The target is a DUF2203 domain-containing protein from Archaea.

Target sequence: MGASVQSNAVRLFTPREANAMLPALQPLLIELADRHAEREQLEELLIEVEQDTKSRESMRDRIELEVRLDENLAELKQLFEALARHGVEVKDPAIGLIDFHAQRGAELVYLCYKLGEPEVTHWHPLDDGYRGRKPLESEPEMLKI

Starting minibinder sequence: MRRRRRRRRRYFLLRELRRMIRIAYYYGGKFASNAWLALIEAQSEEDVEKLLEYLMNYLGRYDEFLYYYRRRR

Every structure here, and every gain, loss or neutral effect, is a computational estimate rather than a measurement.

The first design makes two edits to the starting binder, our initial reference: Y11M in helix 1 and Q43Y in a loop. With these, interaction with the target is predicted to be about the same. Y11 lies against target E43, L46 and I47; methionine trades L46 for E44, and binder R10 and R15 gain salt bridges to target E43 and E44, while binder R4 leaves target T53. Binder Q43 only grazes target L73, and its replacement finds no lasting partner. Neither edit is kept.

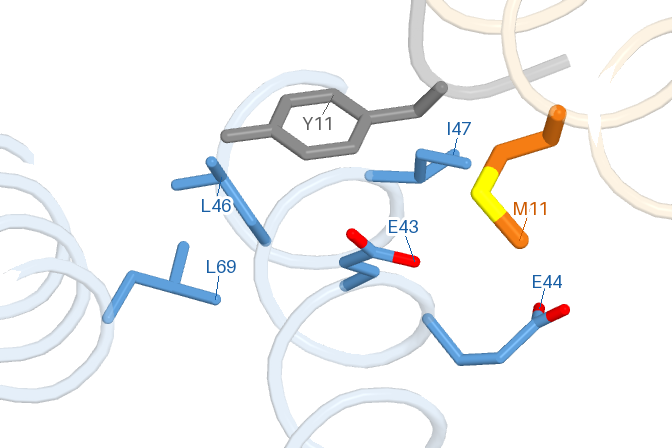
Y11M, with the old side chain in gray, the new one in orange, and target E43, E44, L46, I47 and L69 in blue. Only one of the repeated predictions is pictured each time, with dashes for its possible hydrogen bonds; the description keeps to bonds found in a majority of the models.

Y26L, near the end of helix 1, is predicted to be detrimental to binding relative to the reference. The tyrosine rests on target Y130 and R131 and makes a main-chain hydrogen bond with R131. Leucine loses that bond and merely brushes target G129 and R131, suggesting that the ring helps seat the helix against this loop.

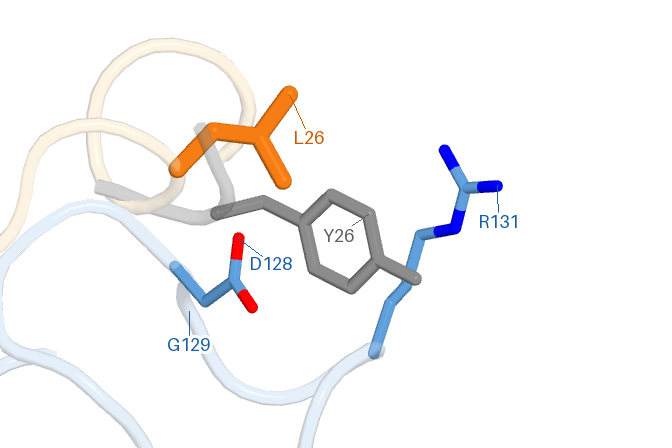
Y26L beside target D128, G129 and R131, with the old binder laid onto the new pose.

With Y27F, one residue along, the modelled interaction is weakened. Either ring lies against target R131, and helix 1 even gains contacts farther away, so the contacts do not explain the cost of removing the hydroxyl.

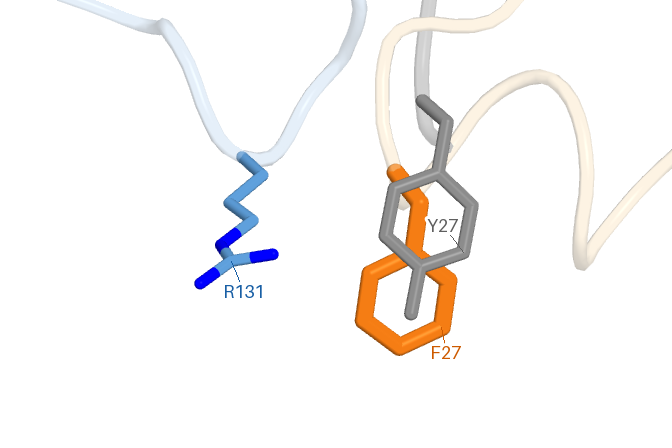
Y27F beside target R131.

Under Y11L, interaction with the target is predicted to be favoured. Leucine sits against target E43 and E44, giving up L46 and I47, and binder R15 gains a salt bridge to E44. A compact side chain may let helix 1 settle better on this acidic helix. The methionine design also gains that bridge, however, so the bridge alone is an incomplete explanation. This design becomes the reference.

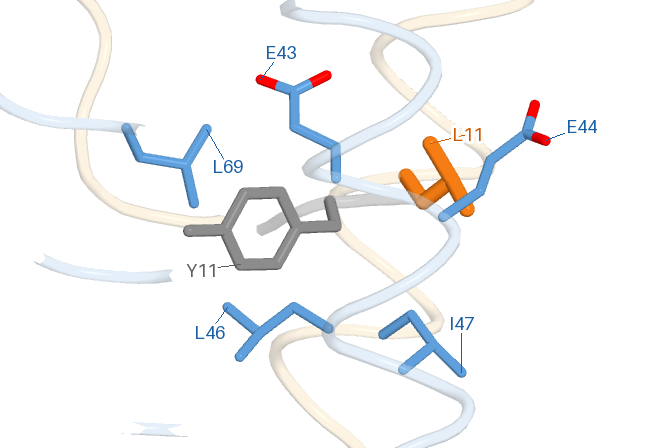
Y11L among target E43, E44, L46, I47 and L69.

R22Y, in helix 1, is predicted to be detrimental to binding relative to the new reference. Arginine forms a salt bridge with target D92. Tyrosine still touches D92 and hydrogen-bonds to target H36, but cannot pair charges, and nearby binder Y25 loses its hydrogen bond to target D99. The aspartate seems to prefer a cationic partner, and R22 stays.

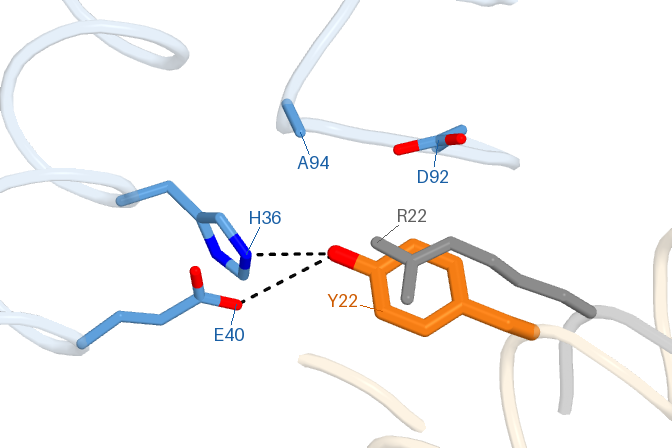
R22Y with target H36, E40, D92 and A94.

When R18L and R22S are made together in helix 1, the computed interaction is greatly weakened. The arginines pair with target E40 and E43, and with D92, respectively. Without them the binder cannot be placed reliably, so there are no new contacts to interpret. Lost charge complementarity is a plausible cause, though the cost cannot be divided between the edits.

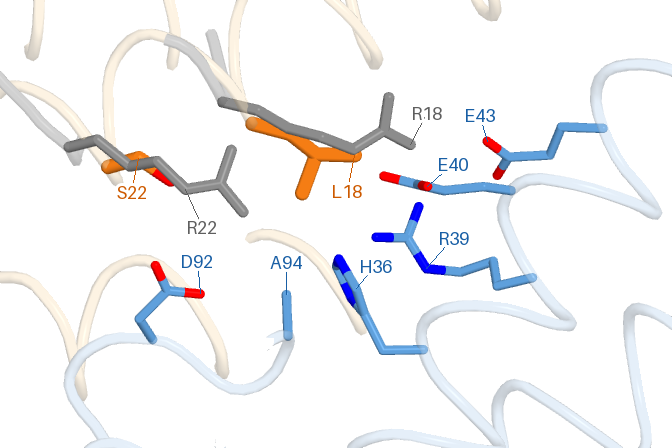
R18L and R22S with target H36, R39, E40, E43, D92 and A94.

Under R4Y and Y26S, at opposite ends of helix 1, binding is expected to be essentially unaffected. Where R4 meets target E50, tyrosine also reaches I47 and Q51, hydrogen-bonding to the latter. Serine at 26 gives up target Y130 and R131 and only skims D128 and G129, and binder Y25 loses its main-chain bond to Y130. A gain at one end may offset a loss at the other. The reference stands.

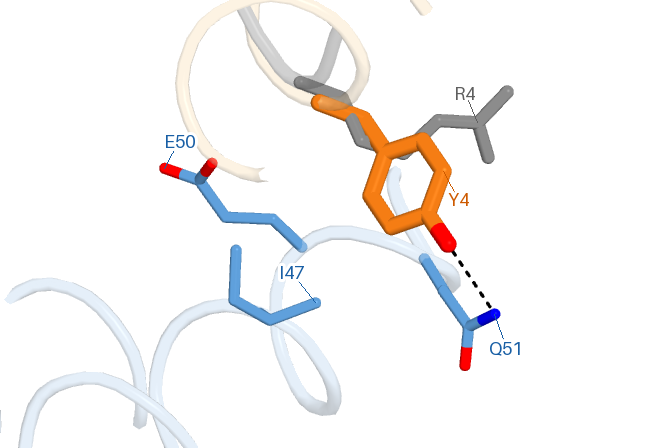
R4Y beside target I47, E50 and Q51.

Y25P in helix 1 with L37K in helix 2 is predicted to be very detrimental to binding. Y25 nestles among target K91, L97, H124 and Y130 and hydrogen-bonds to D99 and H124; proline retains only the main-chain bond to Y130. Lysine at 37 hardly reaches target F80, which leucine covers. Binder Y26 and Y27 also lose interactions with target R131. Proline may distort the helix end, and lysine suits an aromatic patch poorly, but neither effect is isolated.

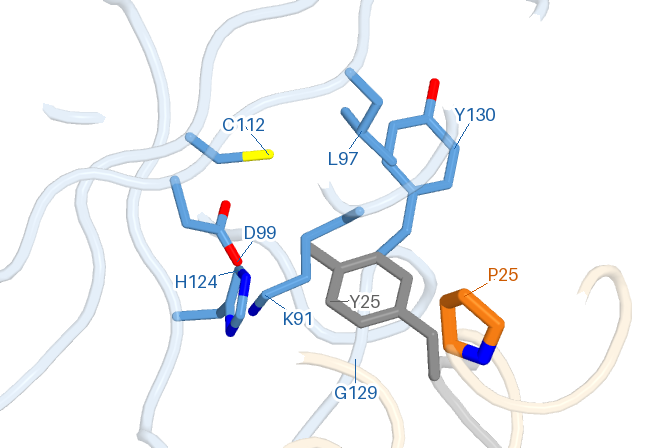
Y25P among target K91, L97, D99, H124 and Y130.

With R18F alone, the predicted interaction is much weaker. The salt bridges to target E40 and E43 vanish, and the ring makes only glancing contact with target H36 and E40. This isolates position 18, and suggests that the glutamates need a long, positively charged partner for which hydrophobic bulk is no substitute.

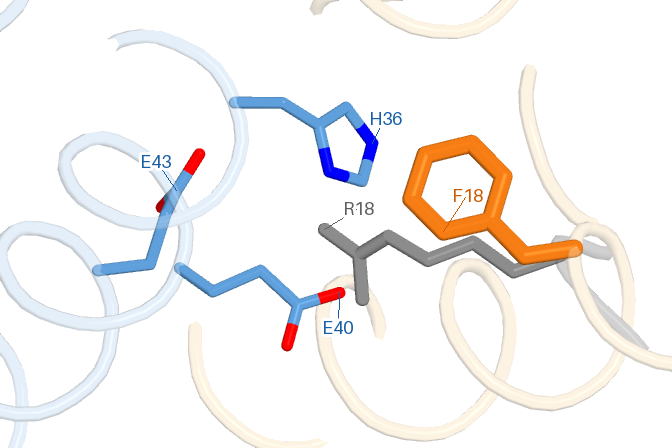
R18F facing target H36, E40 and E43.

Under S33T, early in helix 2, interaction with the target is predicted to stay level. Threonine keeps serine's hydrogen bonds to the backbone of target V90, on a strand, and adds contact with target F80. Either small hydroxyl residue appears to serve, and the reference keeps serine.

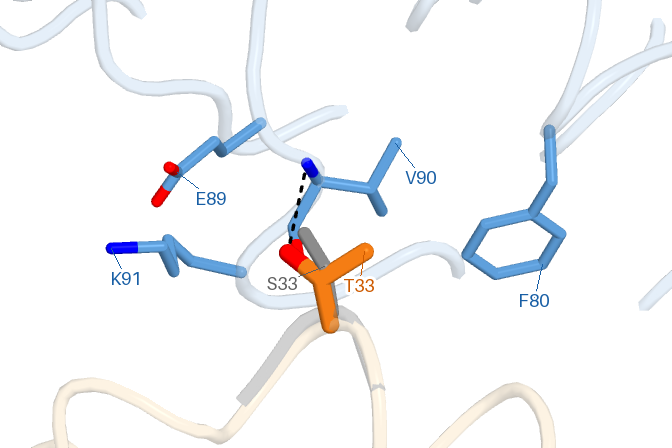
S33T beside target F80, E89, V90 and K91.

R15Y, in helix 1, is expected to be neutral for binding. The salt bridge to target E44 becomes a hydrogen bond to the same residue, so an uncharged donor seems sufficient here. The edit is not carried forward.

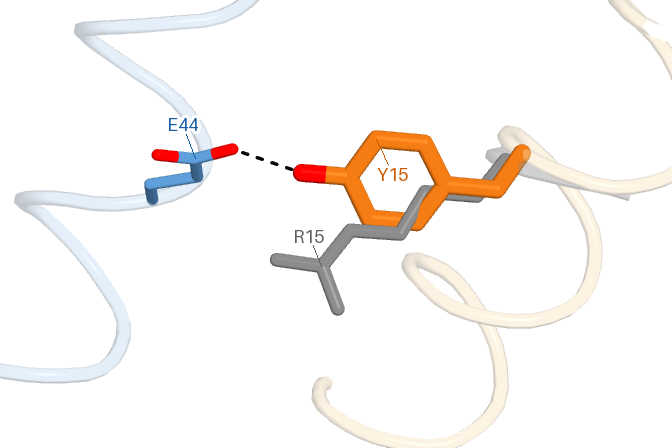
R15Y facing target E44.

With R4K and Y25N, both in helix 1, the modelled interaction is preserved. Position 4 shifts from target E50 to Q51. Asparagine at 25 abandons target L97, D99, H124 and Y130, but stays against K91 and hydrogen-bonds to its backbone, while helix 2 gains contacts with target H36, K77 and F80. These may compensate; at least in this pairing, the large ring is dispensable. The reference is unchanged.

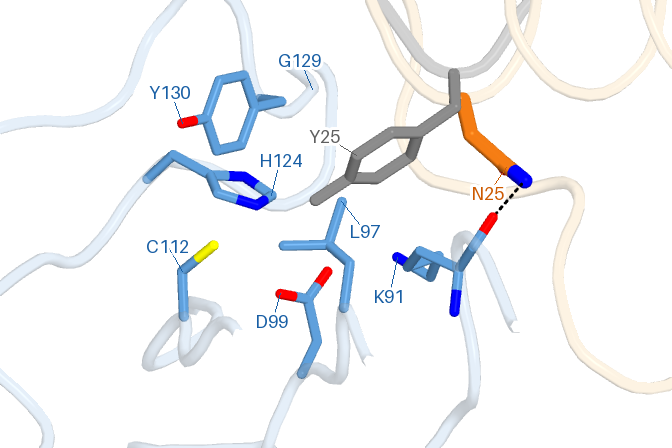
Y25N among target K91, L97, D99, H124 and Y130.

Under W36E, in helix 2, interaction with the target is predicted to be strongly disfavoured. Tryptophan spreads across target F80, D92 and P93 and donates a hydrogen bond to the K91 backbone. Glutamate still meets F80 and P93 and bonds to target H36, but loses the bond to K91. It probably covers this surface poorly, and its charge may be unwelcome near D92.

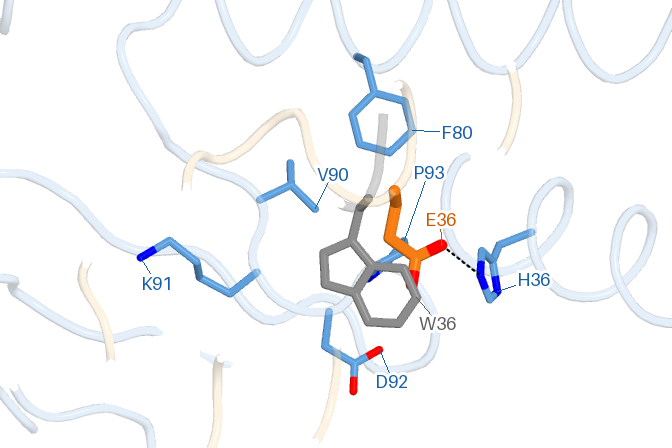
W36E with target H36, F80, V90, K91, D92 and P93.

A32V with I40L, both in helix 2, is predicted to be beneficial for binding. The partners stay the same: target K91 for position 32, and target L73, L76 and F80 for position 40. Elsewhere, binder W36 gains contact with target H36, binder Y25 with target D99, and binder R4 trades target E50 for the Q51 backbone. I would infer a better hydrophobic fit, without crediting either edit alone. Both join Y11L in the new reference.

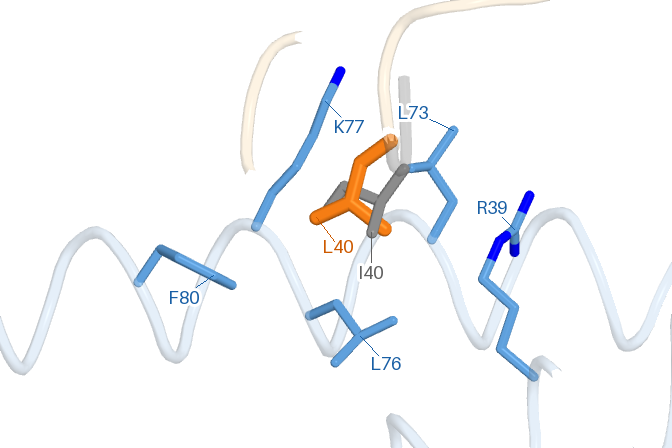
I40L among target R39, L73, L76, K77 and F80.

With R5E and Y26F in helix 1, the computed interaction is maintained. Position 5 has no persistent target contact before or after. Phenylalanine at 26 still lies on target Y130 and R131 and keeps the main-chain bond to R131, though not the one to Y130. Set beside Y26L, this suggests that the ring matters more than its hydroxyl. Neither edit is adopted.

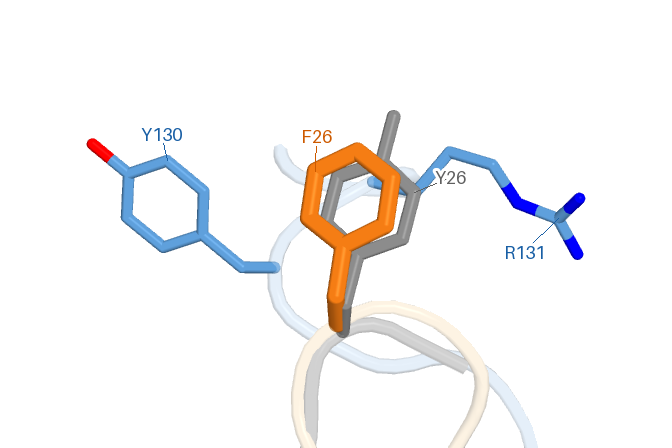
Y26F beside target Y130 and R131.

Under F12R in helix 1 and L52I in helix 3, binding is expected to be disfavoured. Neither position steadily engages the target in either form, so the interface contacts offer no explanation. The binder's own helix packing could be disturbed, but that is conjecture.

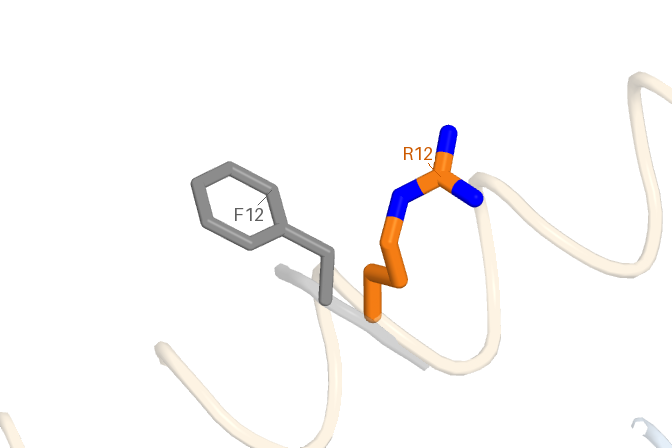
F12R, with no target residue close enough to be drawn.

K30G, in the loop between helices 1 and 2, is predicted to be neutral relative to the reference. Lysine leans on target L126, whereas glycine only brushes target E89 and Y110, and binder G29 loses its backbone hydrogen bond to target K91. These loop contacts apparently contribute little on balance. K30 is retained.

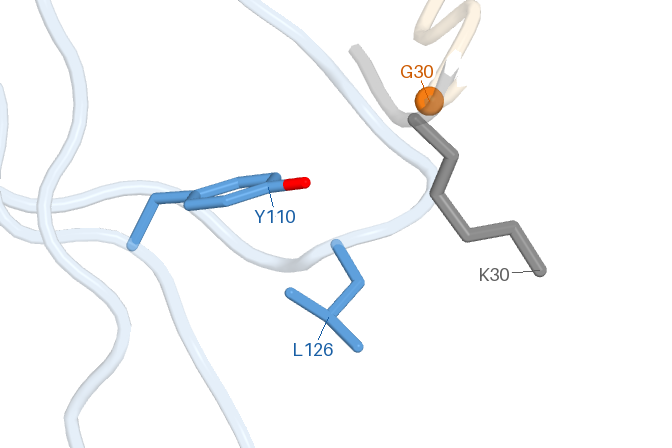
K30G near target Y110 and L126.

When Y27F and K30G are combined, the predicted interaction is weakened. Phenylalanine still lies against target R131, while glycine leaves target L126 and binder G29 again loses its bond to target K91. Since K30G alone is neutral and Y27F alone is unfavourable in the starting binder, the missing hydroxyl is the likelier cause, although the contacts do not show why.

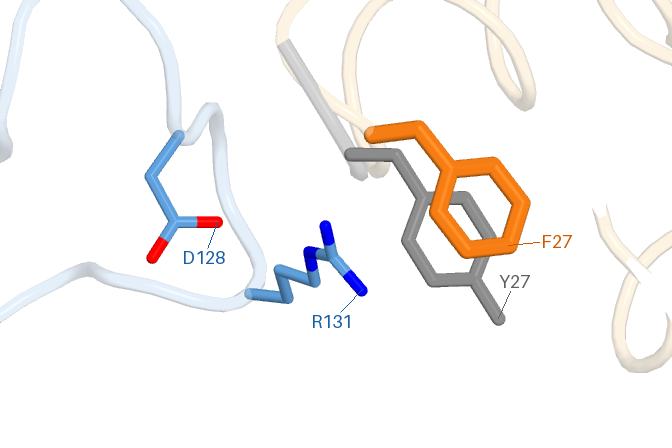
Y27F beside target D128 and R131.

The best design overall carries Y11L, A32V and I40L. It is predicted to bind far better than the starting binder, and its interface is modelled with confidence.

Final sequence: MRRRRRRRRRLFLLRELRRMIRIAYYYGGKFVSNAWLALLEAQSEEDVEKLLEYLMNYLGRYDEFLYYYRRRR

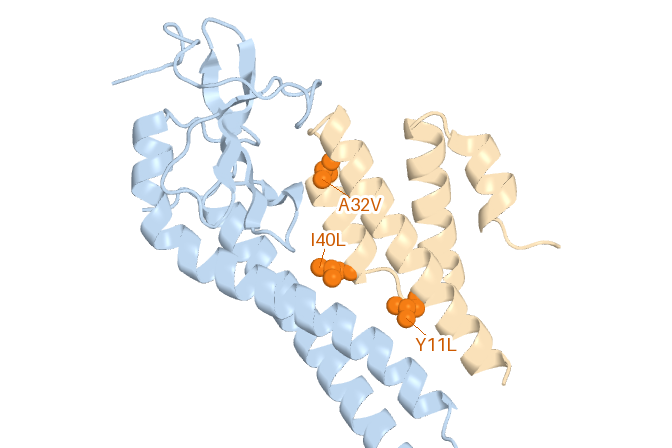
The whole final complex, with the target in pale blue, the binder in pale orange, and the side chains changed by Y11L, A32V and I40L as orange spheres.

Taken together, the predictions favour a binder whose first helix presents positive charge to the target's acidic residues. Binder R18, facing target E40 and E43, is the clearest case, followed by R22 against target D92. Binder R7 also pairs with target E50 and E66, though it is never edited. Along the same helix, position 15 accepts a neutral hydrogen-bond donor, and leucine is preferred to tyrosine at 11.

Where that helix ends, at the target loop bearing Y130 and R131, the predictions favour tyrosine at binder position 27 and an aromatic ring at 26, with serine there tolerated alongside R4Y. Binder Y25 makes extensive contacts, yet asparagine can stand in for it alongside R4K.

On helix 2, they favour W36 over target F80 and P93, a small hydroxyl residue at 33 for the target V90 backbone, and the pairing of V32 against target K91 with L40 in the hydrophobic patch of target L73, L76 and F80. The changes they count against most are hydrophobic replacement of binder R18, an acid at 36, and proline at 25 combined with lysine at 37. The predicted cost of F12R with L52I is a reminder that positions away from the interface are not automatically free to change.